# Antibody variants against a putative pterin-4-alpha-carbinolamine dehydratase

The target was a bacterial protein annotated as a putative pterin-4-alpha-carbinolamine dehydratase, and the binder was an antibody Fv.

Target sequence: MASELAQKECIPCKGGVPPLKGKELSILLEKLGNGWKVIDEHHLEKEYTFPNFRQALDFTIRAGELAEAQFHHPDIYLAWGKVKLTIWTHKINGLTESDFVWAAKADQEREKL

Starting design: VH: QVQLQESGPGLVKPSETLSLTCTVSGFTDDEYYLHWVRQAPGKGLEWLGVIPSDGRTRYNTPFTSRLTISVDTSKNQFSLKLSSVTAADTAVYYCARTDMDGNTHWGQGTLVTVSS VL: EIVLTQSPDFQSVTPKEKVTITCRASQSINSSLHWYQQKPDQSPKLLIKHAETLESGIPSRFSGSGSGTDFTLTINSLEAEDAATYYCQQKYGQILTFGQGTKLEIK

Here is the predicted structure of the unmutated complex.
Amino acid sequence: MASELAQKECIPCKGGVPPLKGKELSILLEKLGNGWKVIDEHHLEKEYTFPNFRQALDFTIRAGELAEAQFHHPDIYLAWGKVKLTIWTHKINGLTESDFVWAAKADQEREKL
Amino acid sequence: QVQLQESGPGLVKPSETLSLTCTVSGFTDDEYYLHWVRQAPGKGLEWLGVIPSDGRTRYNTPFTSRLTISVDTSKNQFSLKLSSVTAADTAVYYCARTDMDGNTHWGQGTLVTVSS
Amino acid sequence: EIVLTQSPDFQSVTPKEKVTITCRASQSINSSLHWYQQKPDQSPKLLIKHAETLESGIPSRFSGSGSGTDFTLTINSLEAEDAATYYCQQKYGQILTFGQGTKLEIK
């Protein structure tokens, strides 16, 4: 389920399409799982915890490299032992399938640590 | 089903600009990557760059100063321009289209020879 | 930046033999490894996607395995038509990376 999402690729939104809502979000969120939340049908959010700042920083670097590779970028909040990732598709001010794909890949990056 | 066809001059003189077009036909999604890949005689496949459906190109590092990839969406045509060519740019040039699920369609390729 | 290294560069094989080609990634790419076949004067043809998934229309004698950094393409009971060059390829978002290729010839 989450591995199916992580195998896909983020593709930049062309624009002019409505954001995902309702049942489609619920289906994708169920596939994604792993503690991600949809907020206000607008963005995905997840907080990761770590024993110290160094490990949180290392994960932040991995999330940044993922964002550059997929050319799909989250907001990253870094603090002692904590990283919060927030992602949506800015061009349509809402969620697309690529946001869920990115989130699944971020979880895989966490597992590598 | 998606089909891609490369076209352009088969012969280009050194120092000039190599210019190719990829025409895409068939039903396609609005979400895609269009890549250019080349293969010098007897050599492997070399990725040149990509134009995604949002139009924001990305180029392989050695080509960033010489390569332009663009699209004319009204004609479903994608262009490659490679400036200041040398004999080292002689190759078969392919366009290839990928989608979110990893499906990939290749053109049949076109040979471009750089020679005086 | 990810580098894909194939082995061997070249192999001369007899029909009906089992052939194994390997691809090593310079860093973990999970299962984002794909295998292509290219015959002379033809465009590359996708055989295996996501390390193990056989593409529609590809004979079952082809199979793929591996994850992380080490990947294998296997041809069980080679046929004459399988004489070709084989490439591993990694796609990571917008970037494509190819291995250097493995040429198979029939004895």

The site centred on a target loop running from Lys8 to Lys14, with a second patch around target Phe71 and several nearby helical residues. Numbering is sequential along each chain rather than following an antibody scheme. All structures and outcomes here were computed, so real binding may differ. Each round made one or more swaps in the best design so far, called the template.

## Round 1: heavy-chain Glu31Asp / light-chain Gln94Arg

Heavy-chain Glu31 rested against target Ile11, and light-chain Gln94 against target Phe71. Together, the swaps were expected to help, and this variant became the template.

Both new residues kept those contacts, while heavy-chain Asp29 gained a backbone hydrogen bond to target Lys14. The shorter acid may have let its loop settle closer, but neither swap was tested alone.

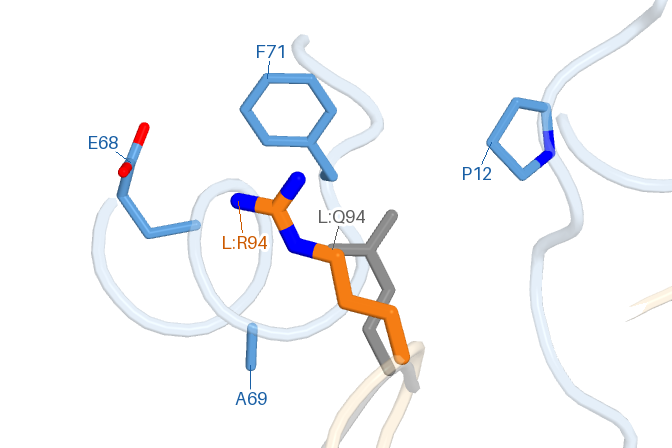
Light-chain Gln94Arg, with the old side chain in gray, the new one in orange, and target Pro12, Glu68, Ala69 and Phe71 in blue. In every panel, a dashed line is a polar contact in that particular model; the text counts only contacts that most of the models share.

## Round 2: heavy-chain Asp54Thr

Heavy-chain Asp54, in CDR-H2, lay against target Pro12. With threonine, predicted affinity was far lower, and the template was kept.

The variant could not be placed reliably, leaving its contacts unknown. Losing the charge or adding a branch beside the backbone may have unsettled this turn.

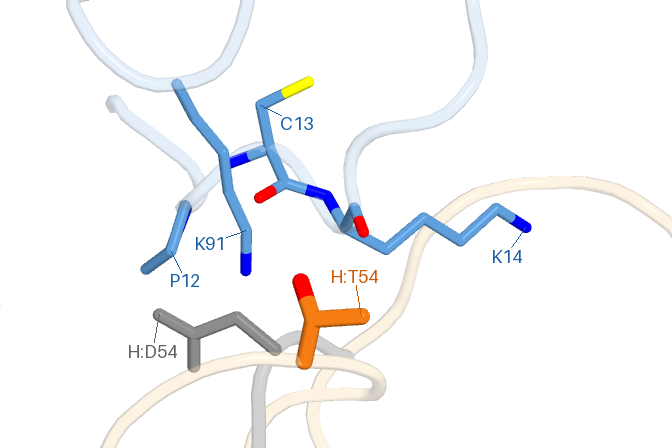
Heavy-chain Asp54Thr laid onto the template's pose, near target Pro12, Cys13, Lys14 and Lys91.

## Round 3: heavy-chain Arg56Lys

Heavy-chain Arg56 leaned on target Phe71. Lysine was expected to hurt greatly and was not carried forward.

No trustworthy binding geometry emerged. Both residues are positive, so arginine's flat guanidinium group, which can stack on rings and donate several hydrogen bonds, probably offered something beyond charge.

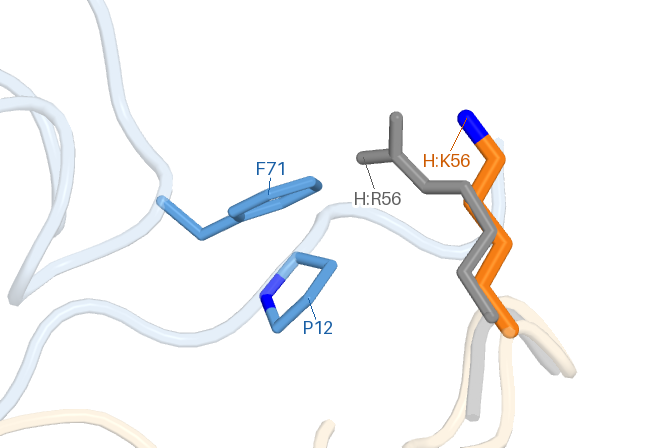
Heavy-chain Arg56Lys beside target Pro12 and Phe71.

## Round 4: heavy-chain Asp54Thr / light-chain Tyr92Phe

Heavy-chain Asp54 touched target Pro12, while light-chain Tyr92 lay on target Leu66 and Ala69. Predicted affinity was much lower for the pair, so the template stood.

The modelled placement was uncertain. The threonine had already been very costly alone, so this round said little about removing the tyrosine's hydroxyl.

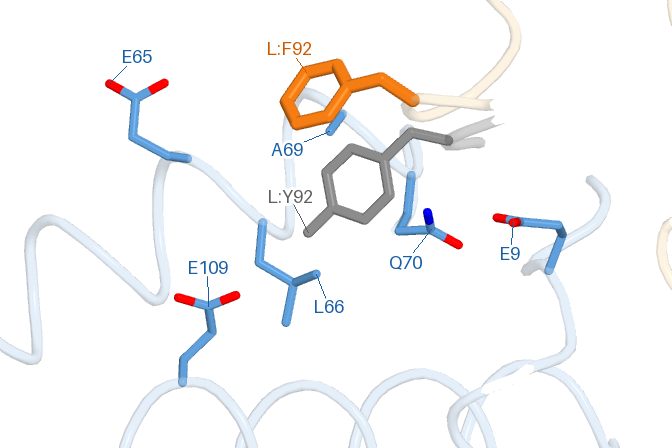
Light-chain Tyr92Phe overlaid on the template's pose, with target residues including Leu66, Ala69 and Glu109.

## Round 5: light-chain Arg94Leu

Light-chain Arg94, in CDR-L3, contacted target Phe71. Replacing it with leucine was expected to hurt, and arginine stayed.

Leucine still met that ring and made a backbone-to-backbone hydrogen bond with target Ala69, while light-chain Tyr92 gained a hydrogen bond to target Glu109. These gains did not explain the decline. Possibly a positive charge suited the neighbourhood of target Glu68.

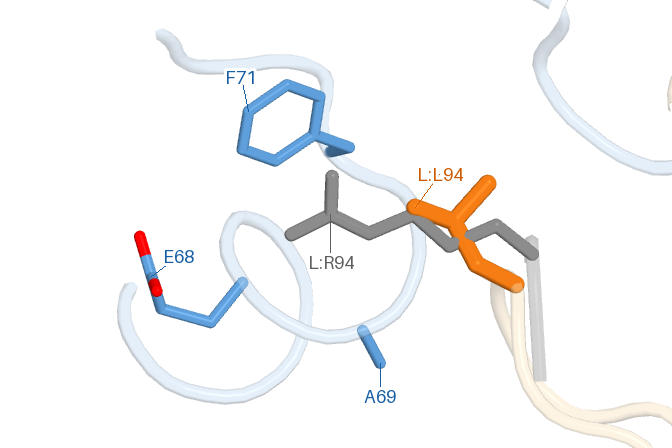
Light-chain Arg94Leu near target Glu68, Ala69 and Phe71.

## Round 6: heavy-chain Met100Tyr

Heavy-chain Met100, in CDR-H3, nestled among target Lys8, Ile11, Glu97 and Ser98, its backbone hydrogen-bonded to that of target Glu9. Tyrosine gave far lower predicted affinity and was set aside.

There was no dependable pose to inspect. A rigid, bulky ring may not have fitted a space that flexible methionine could thread into.

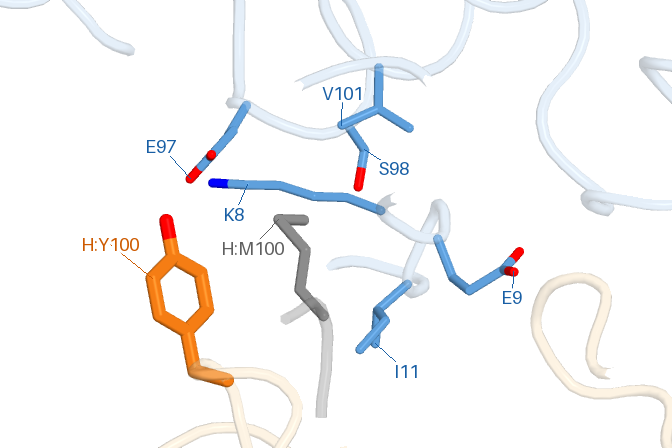
Heavy-chain Met100Tyr placed on the template's pose, among target Lys8, Glu9, Ile11, Glu97, Ser98 and Val101.

## Round 7: heavy-chain Pro52Phe / light-chain Arg94Phe

Heavy-chain Pro52 sat against target Pro12, and light-chain Arg94 against target Phe71. The two phenylalanines were expected to hurt, and neither was kept.

Heavy-chain Phe52 reached both target residues. Light-chain Phe94 touched target Phe71 and Ala69, bonding backbone to backbone with the latter. However, heavy-chain Met100 lost target Lys8, and light-chain Gly93 lost its backbone hydrogen bond to target Glu9. Added bulk at one patch may have shifted the binder at the other, though the swaps' effects could not be separated.

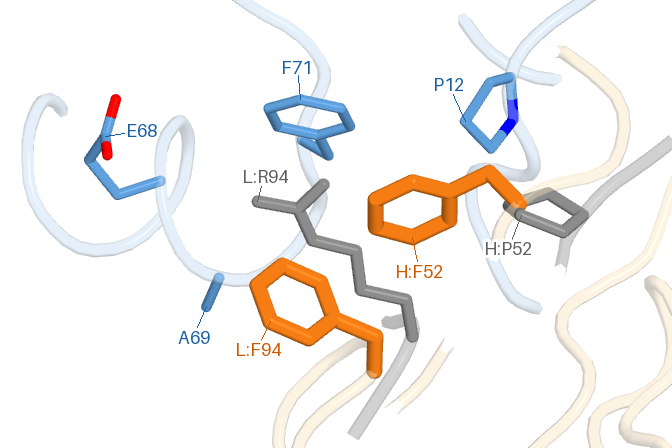
Light-chain Arg94Phe / heavy-chain Pro52Phe with target Pro12, Glu68, Ala69 and Phe71.

## Round 8: heavy-chain Asp99Glu

Heavy-chain Asp99 only grazed target Ile11. Predicted affinity was far lower with glutamate, leaving the template unchanged.

The complex was too uncertain for contacts to be read. Because the charge was preserved, aspartate's shorter length may have mattered for shaping CDR-H3.

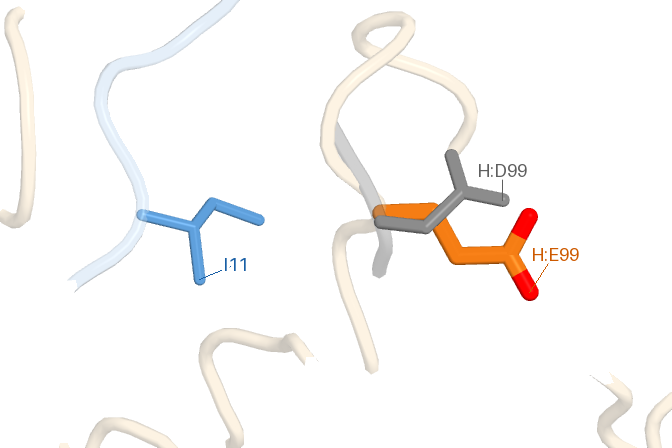
Heavy-chain Asp99Glu beside target Ile11.

## Round 9: heavy-chain Tyr32Ile/Arg56Phe

Heavy-chain Tyr32 brushed target Ile11, and heavy-chain Arg56 rested on target Phe71. This combination was expected to hurt severely and was dropped.

No reliable arrangement was found. A ring lacks arginine's charge and hydrogen bond donors, which would fit round 3, but the isoleucine could also have been responsible.

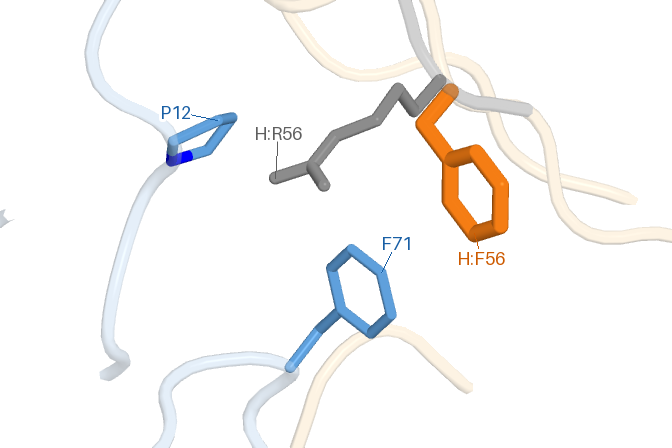
Heavy-chain Arg56Phe near target Pro12 and Phe71.

## Round 10: heavy-chain Asp31Gly

Heavy-chain Asp31, in CDR-H1, pressed against target Ile11. Removing its side chain lowered predicted affinity, so aspartate remained.

Glycine scarcely reached the isoleucine, and the bond from heavy-chain Asp29 to target Lys14 disappeared. This suggested that aspartate both supplied contact and helped position its loop.

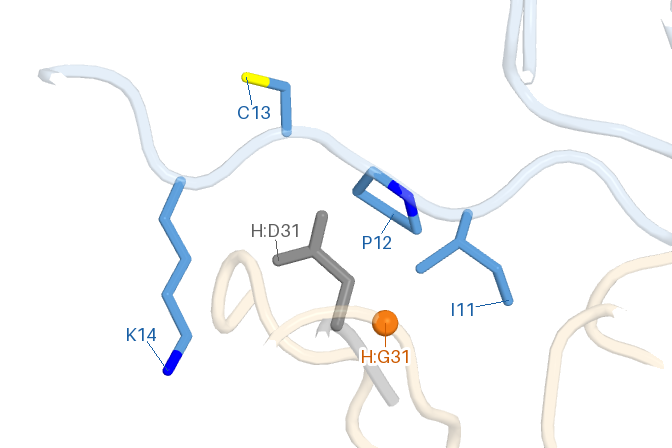
Heavy-chain Asp31Gly with target Ile11, Pro12, Cys13 and Lys14.

## Round 11: heavy-chain Gly102Asn

Heavy-chain Gly102, in CDR-H3, had no consistent contact with the target. Asparagine was expected to help, and it entered the template.

The new residue had no lasting contact in this variant either, but heavy-chain Met100 now reached target Val101. Replacing a flexible glycine may have steadied the loop that presented the methionine.

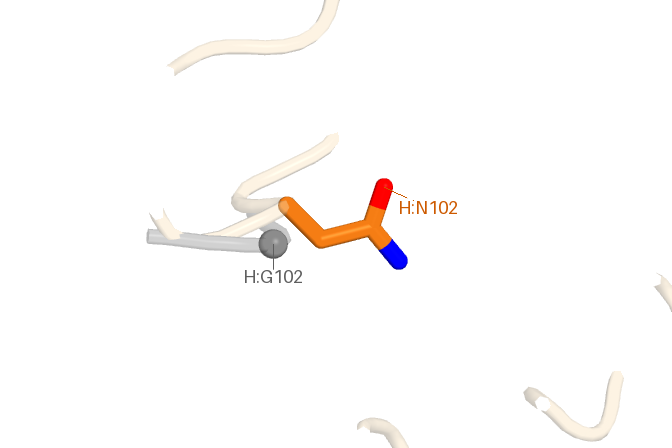
Heavy-chain Gly102Asn, with no target residue close enough to draw.

## Round 12: light-chain Glu52Ser

Light-chain Glu52, in CDR-L2, made no persistent contact with the target. Predicted affinity was about the same with serine, and the template was retained.

Serine found no regular partner either, suggesting that this position contributed little.

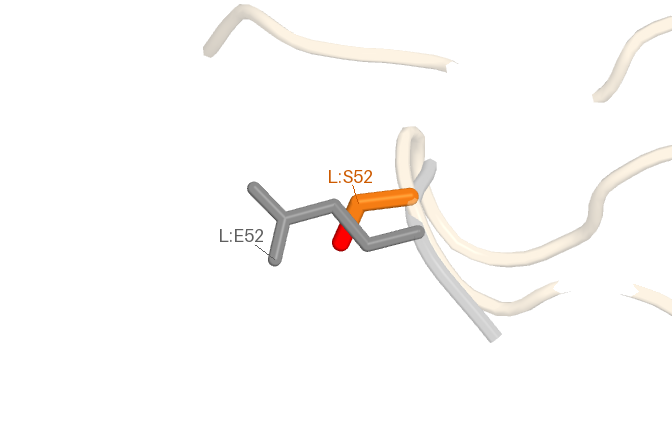
Light-chain Glu52Ser, with no target residue within drawing range.

## Round 13: heavy-chain Asp31Leu / light-chain Arg94Lys

In the current template, heavy-chain Asp31 touched target Ile11, formed a salt bridge with target Lys14 and hydrogen-bonded to that lysine's backbone. Light-chain Arg94 met target Phe71. The swaps were expected to hurt and were not adopted.

Leucine contacted target Ile11 and Cys13 but lost the polar links, while the new lysine still touched target Phe71. Heavy-chain Asp29, Arg56 and Met100 lost target Lys14, Phe71 and Lys8, respectively, and that arginine came near the like charge of target Lys91. Light-chain Gly93 gained a backbone hydrogen bond with target Ala69. As in round 10, releasing target Lys14 was a plausible cost, although the light-chain swap may have contributed.

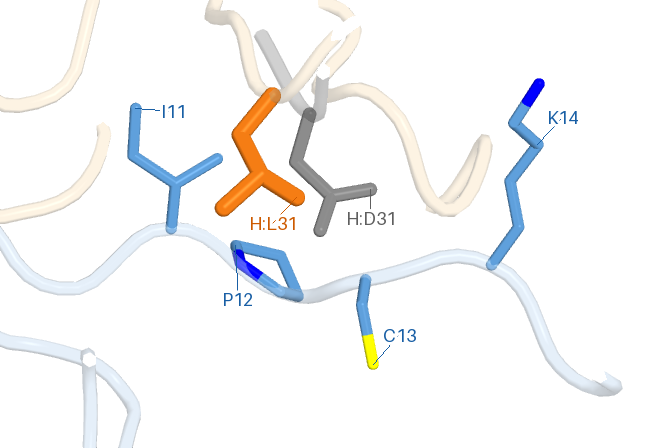
Heavy-chain Asp31Leu beside target Ile11, Pro12, Cys13 and Lys14.

## Round 14: heavy-chain Ser53Asp / light-chain Tyr92Met

Heavy-chain Ser53 hydrogen-bonded to the backbone of target Pro12, and light-chain Tyr92 now lay against target Ala69 and Gln70. Predicted affinity was much lower, and the template stayed.

The variant had no credible placement. Aspartate normally cannot donate a side-chain hydrogen bond to a carbonyl, and methionine lacks tyrosine's ring and hydroxyl, so either swap could have been costly.

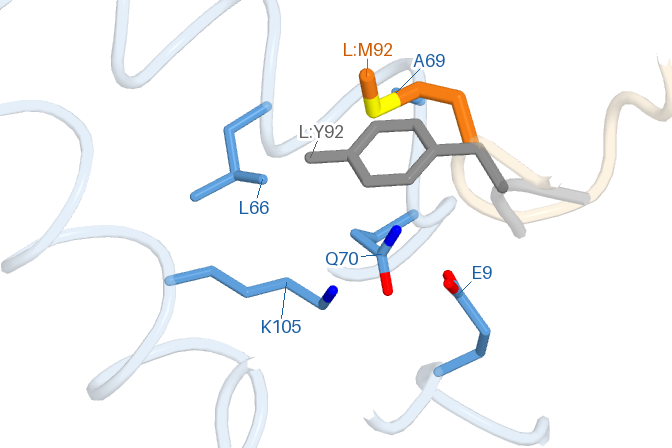
Light-chain Tyr92Met with target Glu9, Leu66, Ala69, Gln70 and Lys105.

## Round 15: light-chain Glu55Leu

Light-chain Glu55, in CDR-L2, had no stable partner on the target. Leucine was expected to help greatly, and the variant became the template.

Leucine made no steady contact itself. Elsewhere, heavy-chain Tyr33, Val50 and Pro52 closed around target Phe71, while heavy-chain Arg56 stopped packing against it. Heavy-chain Met100 lost target Val101, and light-chain Tyr92 lost target Ala69. The effect appeared indirect, perhaps through a change in how the two antibody domains sat together.

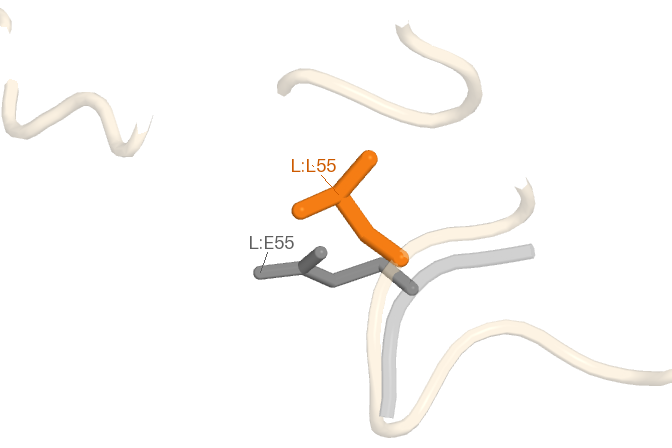
Light-chain Glu55Leu, with no target residue near enough to show.

## What this target wants from a binder

The best design combined heavy-chain Glu31Asp/Gly102Asn with light-chain Glu55Leu/Gln94Arg. Its predicted affinity was far higher than the starting design's, and its interface was modelled with confidence.

Best design: VH: QVQLQESGPGLVKPSETLSLTCTVSGFTDDDYYLHWVRQAPGKGLEWLGVIPSDGRTRYNTPFTSRLTISVDTSKNQFSLKLSSVTAADTAVYYCARTDMDNNTHWGQGTLVTVSS VL: EIVLTQSPDFQSVTPKEKVTITCRASQSINSSLHWYQQKPDQSPKLLIKHAETLLSGIPSRFSGSGSGTDFTLTINSLEAEDAATYYCQQKYGRILTFGQGTKLEIK

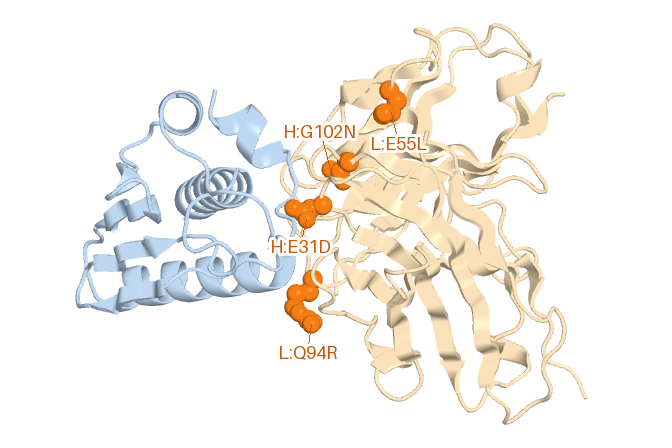
The whole complex, with the target in pale blue, the binder in pale orange and side chains that differ from the start as orange spheres.

Along the target loop, the predictions favored short polar residues at heavy-chain Asp31, Ser53 and Asp54, and flexible heavy-chain Met100 beside the short Asp99. Heavy-chain Tyr33 covered target Cys10 to Pro12, heavy-chain Asp101 paired with target Lys8, and in this design heavy-chain Asn102 hydrogen-bonded to target Glu9.

Around target Phe71, they favored a nonpolar cradle of heavy-chain Tyr33, Val50 and Pro52, bordered by heavy-chain Arg56 and Arg58 bonding to the target backbone. On the helices, light-chain Arg94 lay against target Glu68, and light-chain Asn30 and Tyr92 together hydrogen-bonded to target Gln108, Glu109 and Lys112. Outside the direct contacts, leucine was preferred to glutamate at light-chain position 55.

The predictions argued against tyrosine at heavy-chain position 100, glycine at heavy-chain position 31 and leucine at light-chain position 94. They also warned against assuming that modest swaps were safe at heavy-chain Asp54, Arg56 and Asp99, where the exact side chain appeared to matter.